Nanobody substitutions at a helical surface of YgiN

A proline set within a helix marks this site on the putative quinol monooxygenase YgiN from Pseudomonadota, amid nonpolar side chains bordered by charged ones. All structures here are computed rather than measured, so read every effect on binding as a prediction.

Target sequence: MIHVVAIITTEAGKRAEVLEAFAKIVPLVHAESGCIEYQPVTDADGAGSNQTPLGPDTFIVAEKWASMDELKAHSASDHMAEYARTVKGLIAGRKVHILN

Starting nanobody: EVQLLESGGGEVQPGGSLRLSCAASGFTSRLPIMSWYRQAPGKQREWVSVIDDDGLIFYAESVKGRFTISRDNAKNTLYLQMSSLRAEDTAVYYCAKLQVDSRGRLRTYWGQGTLVTVKP

Folding the sequences together gives this model.
């Protein structure tokens, strides 16, 4: 079981545009071998004082993959390459934590 | 409120055909990315097909050549034509829409599902 936390910070005001492009690939990622979870998430409402906000220009992709090889295949997929081209210039930062 | 309502499920013999419909309501300004998923008893929900906002279409390998997704944008209705049905196609079929909401969050909207039973 490989857990991934991908923290994506967009250029100011660009999160909705990036998430529109991201939405095109989510069903395709769900179809990939070894994809157990692939979920874009943003700040929840109602969490109160325990929440450290991501802010309006950040989202997280919460992921689970059955193996490292399948995660590597995901990263090399055509739909992930197309997503990367579409959002080029809209991403200010990316931090990816690959965990087990 | 966004609502997705599937219909057209039922019982069918192996090799038979069914057409599923998904009526969408409450959607507004963006062309949606719409999908079919299915869930067999005791299994995880699996992706079946998608039609994106440009009209590009993709299928899971298990259904290629047997299932056809289509969309009538004027009626806000998604279709899945299923043919050459097999016992392993028995599942609850769900329509889904992915949409960025007015607060900039990516949301998945699900219908309640329609049961397809292919007799063994």
């Amino acid at each position: 079981m490989i857990h991934v936390v991908a923290i994506i910070t967009t250029e100011a005001g660009k999160r909705a545009e990036v998430l529109e492009a991201f939405a095109k690939i989510v069903p395709l990622v769900h179809a990939e071998s070894g994809c157990i979870e692939y979920q874009p998430v943003t700040d929840a409402d109602g969490a109160g004082s325990n929440q450290t906000p991501l802010g309006p220009d950040t989202f997280i992709v919460a992921e689970k993959w059955a193996s490292m090889d399948e995660l590597k295949a995901h990263s090399a997929s055509d739909h992930m390459a197309e997503y990367a081209r579409t959002v080029k210039g809209l991403i200010a930062g990316r931090k990816v934590h690959i965990l087990n | 409120e966004v609502q997705l309502l599937e219909s057209g499920g039922g019982e069918v013999q192996p090799g038979g055909s069914l057409r599923l419909s998904c009526a969408a309501s409450g959607f507004t300004s963006r062309l949606p990315i719409m999908s079919w998923y299915r869930q067999a008893p005791g299994k995880q929900r699996e992706w079946v097909s998608v039609i994106d906002d440009d009209g590009l279409i993709f299928y899971a390998e298990s259904v290629k050549g047997r299932f056809t997704i289509s969309r009538d944008n004027a009626k806000n209705t998604l279709y899945l034509q299923m043919s050459s049905l097999r016992a392993e196609d028995t599942a609850v079929y769900y329509c889904a829409k992915l949409q960025v909401d007015s607060r900039g969050r990516l949301r998945t909207y699900w219908g309640q599902g329609t049961l397809v039973t292919v007799k063994p």

Numbering runs sequentially along each chain, without an antibody scheme. Every substitution is made in the binder's running best, initially the starting nanobody.

1. Q: Would the p.Leu98Phe variant, altered in CDR3, be preferred over the running best? A: No; neither is predicted to bind better. Leucine rests against target Ala23, Val26 and Pro27. Phenylalanine keeps Val26 and Pro27 but gives up Ala23, as does binder Ile33. The larger nonpolar group brings no net gain in this setting, and Leu98 stays.

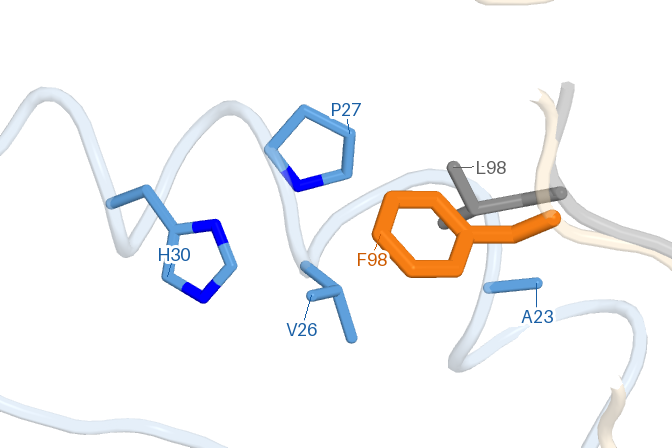
The p.Leu98Phe site, with the old side chain gray, the new one orange, and target Ala23, Val26, Pro27 and His30 blue. The close-ups each come from a single predicted structure, whose polar contacts are dashed; the description keeps to bonds found in a majority of the models.

2. Q: Is p.Phe58Val in CDR2 bad news for binding? A: No, the prediction is neither good nor bad. Phenylalanine touches target Leu28, whereas the smaller valine meets Ala31, and binder Arg30 loses its salt bridge to target Glu20. One nonpolar contact may stand in for another. Phe58 is kept.

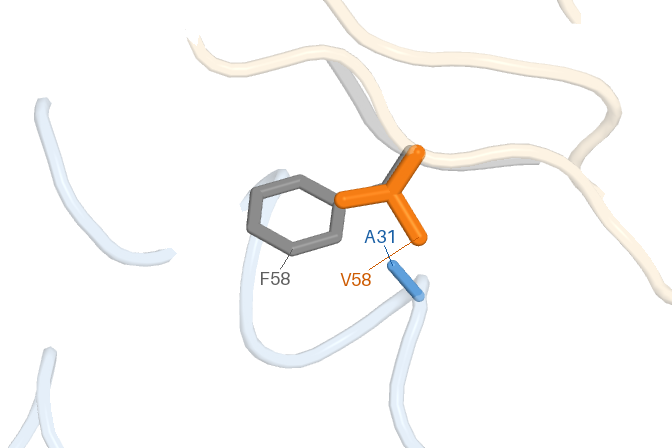
The p.Phe58Val site beside target Ala31, with the old binder laid onto the new pose.

3. Q: How does the CDR3 variant p.Leu98Tyr bind compared with the running best? A: It is predicted to bind about as well. Like phenylalanine, tyrosine covers target Val26 and Pro27 without leucine's contact with Ala23. Its hydroxyl gains no hydrogen bond to the target, and Leu98 remains.

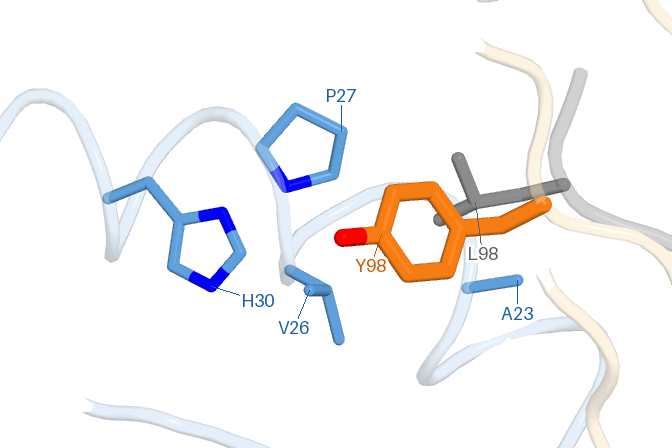
The p.Leu98Tyr site with target Ala23, Val26, Pro27 and His30.

4. Q: Would p.Ile33Met in CDR1 be preferred for engaging the target? A: No, the running best is predicted to bind better. Isoleucine lies against target Ala23 and Lys24, while the methionine variant cannot be placed reliably enough for its contacts to explain the result. A branched side chain may suit this helix better than a flexible one, but that is conjecture. Ile33 stays.

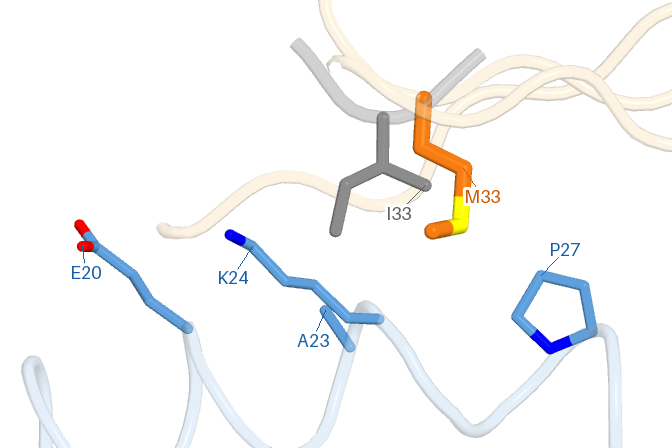
The p.Ile33Met site with target Glu20, Ala23, Lys24 and Pro27.

5. Q: May I ask whether p.Gly104Ala in CDR3 is bad news for binding? A: No, it is good news, with better predicted binding. Alanine preserves glycine's backbone hydrogen bond to target Arg15 and adds packing against Arg15 and Ala16. Its methyl group probably fills a small space and may steady the loop, apparently outweighing a new approach of like charges between binder Asp53 and target Glu20. Ala104 is carried forward.

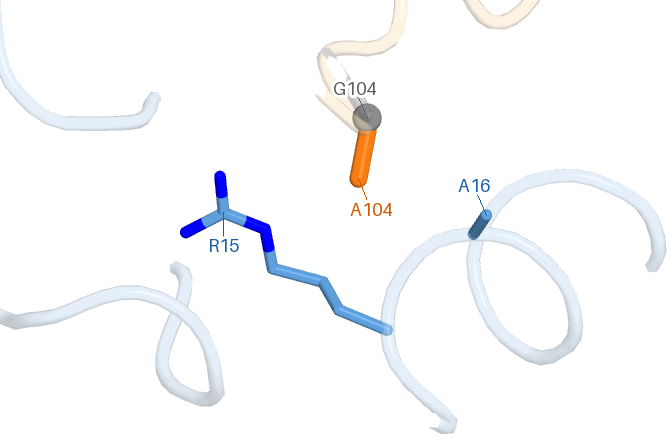
The p.Gly104Ala site with target Arg15 and Ala16.

6. Q: How does p.Ala104Val, at the same CDR3 position, compare with the running best? A: It is predicted to bind more weakly. Valine retains alanine's contacts with target Arg15 and Ala16, but neighboring binder Arg103 loses its backbone hydrogen bond to Arg15. Branching may disturb the loop, at a cost that separating binder Asp53 from target Glu20 does not repay. Ala104 stays.

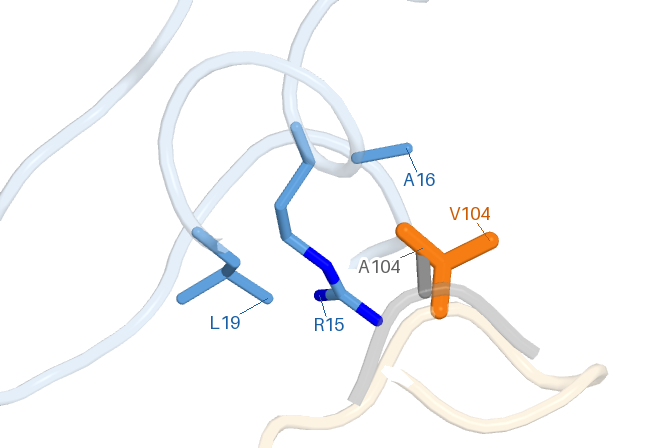
The p.Ala104Val site with target Arg15, Ala16 and Leu19.

7. Q: Would p.Phe58Tyr in CDR2 be preferred over the running best? A: No; modeled binding is about equal. Either ring leans on target Leu28, and the added hydroxyl finds no partner on the target. Binder Leu98 slips away from target Pro27 without evident cost. Phe58 remains.

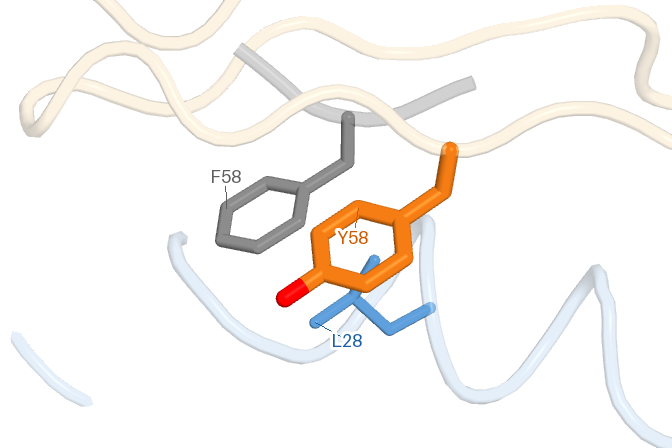
The p.Phe58Tyr site with target Leu28.

8. Q: Is p.Leu106Ile in CDR3 bad news for binding? A: Yes, predicted binding is far worse. Both isomers contact target Leu19, Ala23 and Pro40, but the surroundings change. Binder Arg105 gains a hydrogen bond to the backbone of target Asp43 while nearing the like-charged Arg15. Binder Ile33 shifts from target Ala23 to Pro27, binder Asp54 loses its salt bridge to target Lys24, and binder Asp53 leaves target Glu20. Branching closer to the backbone may force this poorer seating. Leu106 is kept.

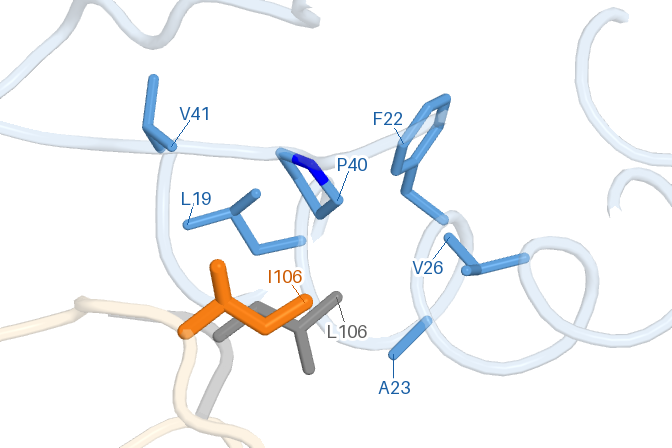
The p.Leu106Ile site with target Leu19, Phe22, Ala23, Val26, Pro40 and Val41.

9. Q: How does the CDR2 variant p.Asp54Gln bind compared with the running best? A: Its computed binding is much the same. Aspartate forms a salt bridge with target Lys24, which neutral glutamine only grazes. That charge pair seems dispensable, as is common where water competes for both partners. Asp54 stays.

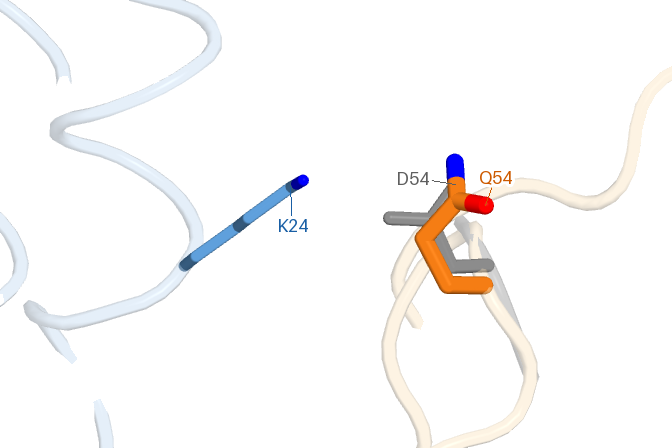
The p.Asp54Gln site with target Lys24.

10. Q: Would p.Val50Tyr in CDR2 be preferred for engaging the target? A: No; neither version is expected to bind better. Tyrosine keeps valine's contact with target Pro27, reaches Leu28 and hydrogen-bonds to the Lys24 backbone, while binder Asp53 moves clear of target Glu20. However, binder Asp54 and Leu98 lose their holds on target Lys24 and Pro27, respectively. Gains and losses plausibly cancel, and Val50 remains.

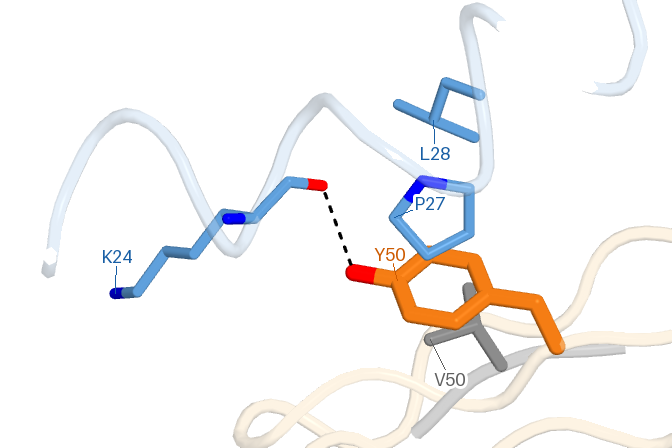
The p.Val50Tyr site with target Lys24, Pro27 and Leu28.

11. Q: May I ask whether p.Ser35His in CDR1 is bad news for binding? A: Yes, the predicted loss is large. Serine scarcely reaches target Pro27, whereas histidine presses against it. Binder Tyr37 loses its hydrogen bond to target His30, and binder Ile33 loses target Ala23. The ring probably wedges the surfaces out of position, and parting binder Asp53 from target Glu20 does not compensate. Ser35 stays.

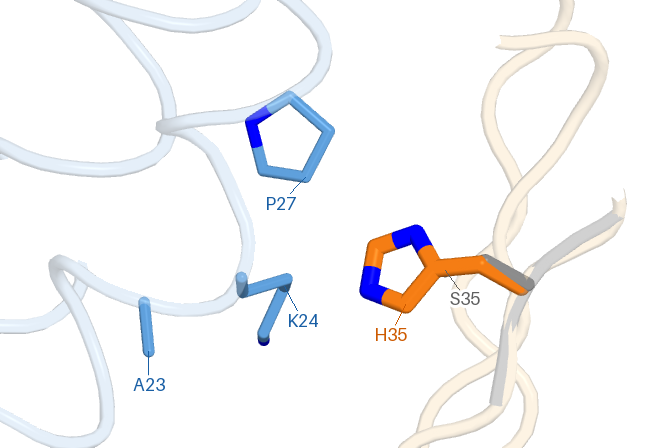
The p.Ser35His site with target Ala23, Lys24 and Pro27, the old binder laid onto the new pose.

12. Q: How does the CDR2 variant p.Asp52Tyr bind compared with the running best? A: It is predicted to bind more tightly. Aspartate only brushes target Lys24, while tyrosine lies along it and hydrogen-bonds to its backbone. Binder Asp53 and Asp54 lose their salt bridges to that lysine, but Asp53 also escapes target Glu20. Longer reach, less negative charge in an acidic loop, or both may explain the gain. Tyr52 is carried forward with Ala104.

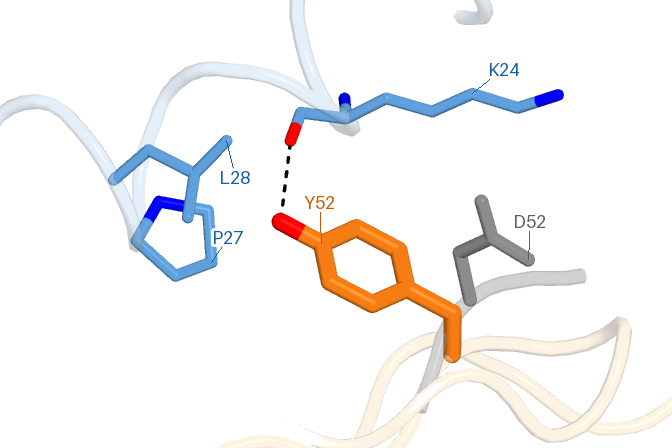
The p.Asp52Tyr site with target Lys24, Pro27 and Leu28.

13. Q: Would p.Val100Ile in CDR3 be preferred over the running best? A: No, the running best has the better predicted binding. Valine nestles among target Ala16, Leu19 and Glu20, and isoleucine, although larger, loses Ala16. The extra carbon may spoil a close fit against the helix. Val100 is kept.

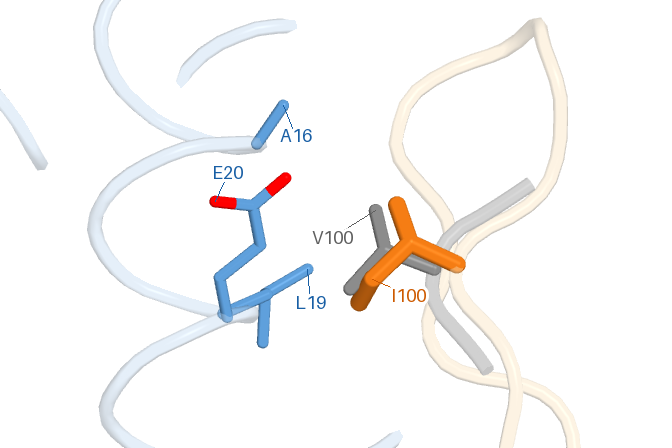
The p.Val100Ile site with target Ala16, Leu19 and Glu20.

14. Q: Is p.Ala104Glu in CDR3 bad news for binding? A: Yes, modeled binding is far weaker. Glutamate still touches target Ala16 and forms a salt bridge with Arg15, but forfeits alanine's backbone hydrogen bond to that arginine, and binder Arg103 loses its own. Binder Val100 and Leu106 lose target Ala16 and Leu19, respectively, although binder Leu98 regains target Pro27. Accommodating the long side chain appears to unseat the loop despite the matching charge. Ala104 stays.

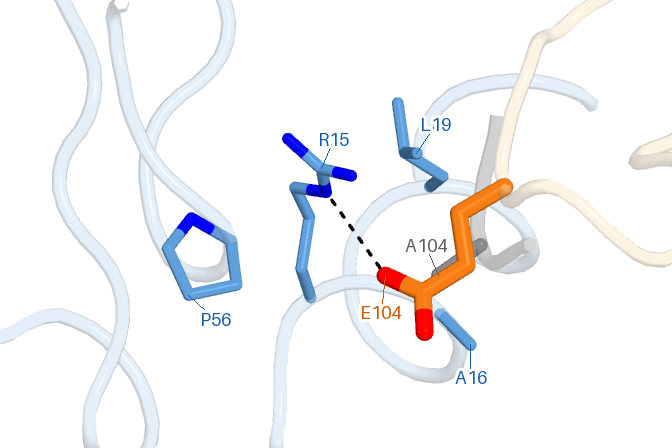
The p.Ala104Glu site with target Arg15, Ala16, Leu19 and Pro56.

15. Q: How does the CDR2 variant p.Tyr52Arg bind compared with the running best? A: It is expected to bind about equally well. Arginine trades tyrosine's contacts with target Lys24 for a salt bridge to target Glu82. Binder Asp53 pairs with target Lys24 again, and binder Leu98 regains target Pro27. The tie suggests that a long, nonacidic side chain matters more here than the ring itself. Tyr52 remains.

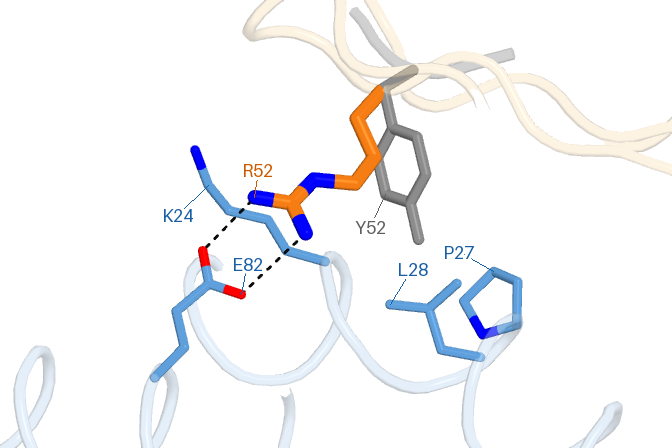
The p.Tyr52Arg site with target Lys24, Pro27, Leu28 and Glu82.

16. Q: Would p.Leu98Phe in CDR3 be preferred over the running best, which now carries Tyr52 and Ala104? A: Yes, it is predicted to bind better. Leucine here touches target Ala23 and Val26, while phenylalanine spans Val26 and Pro27. In trial 1 leucine already reached Pro27, so restoring that contact may be why the ring now helps. The trials do not separate the roles of Tyr52 and Ala104 in this difference. Phe98 is carried forward.

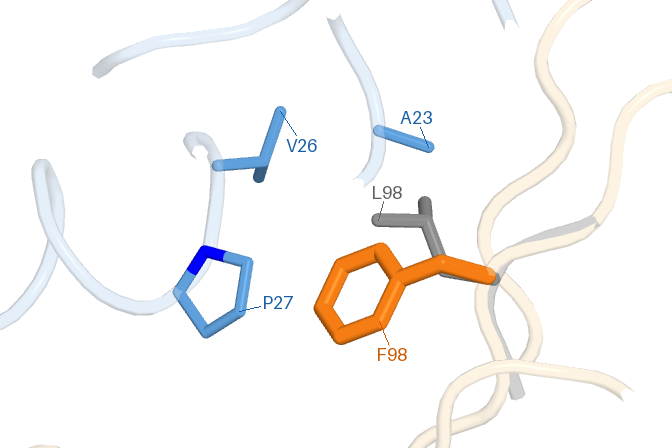
The p.Leu98Phe site with target Ala23, Val26 and Pro27.

The overall best design combines p.Asp52Tyr, p.Leu98Phe and p.Gly104Ala. It is predicted to bind far better than the start, and its interface is modeled with confidence.

Final nanobody: EVQLLESGGGEVQPGGSLRLSCAASGFTSRLPIMSWYRQAPGKQREWVSVIYDDGLIFYAESVKGRFTISRDNAKNTLYLQMSSLRAEDTAVYYCAKFQVDSRARLRTYWGQGTLVTVKP

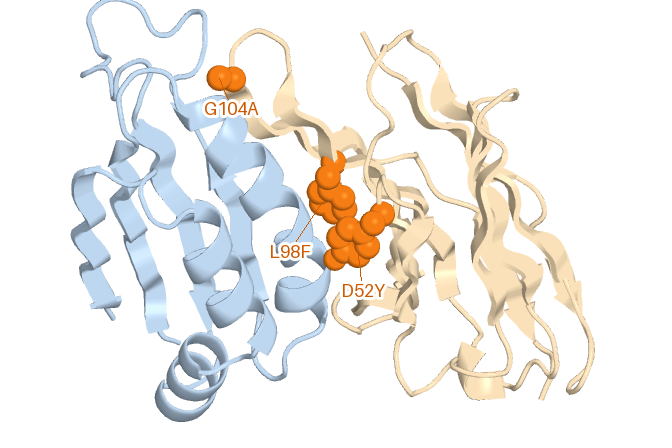
The whole final complex, with the target pale blue, the binder pale orange and the side chains that differ from the start as orange spheres.

Against this target, the predictions favor closely fitted nonpolar side chains along the helical surface, especially from CDR3. Binder Val100 sits on target Ala16, Leu19 and Glu20, binder Leu106 on target Leu19, Ala23 and Pro40, and the small binder Ala104 beside target Arg15 and Ala16. The backbones of binder residues 103 and 104 hold target Arg15, while binder Arg103 and Arg105 pair with target Asp45.

Farther along the helix, they favor a binder with Ile33, a small residue at 35, and tyrosine or arginine at 52, with Tyr37 reaching target His30. Phenylalanine at 98 is favored in the design carrying Tyr52 and Ala104. Binder positions 50, 54 and 58 tolerate the alternatives tried.

The predictions argue against methionine at binder position 33, histidine at 35, isoleucine at 100 or 106, and valine or glutamate at 104. An added contact or salt bridge appears to be a poor trade when it disturbs the surrounding packing and backbone hydrogen bonds.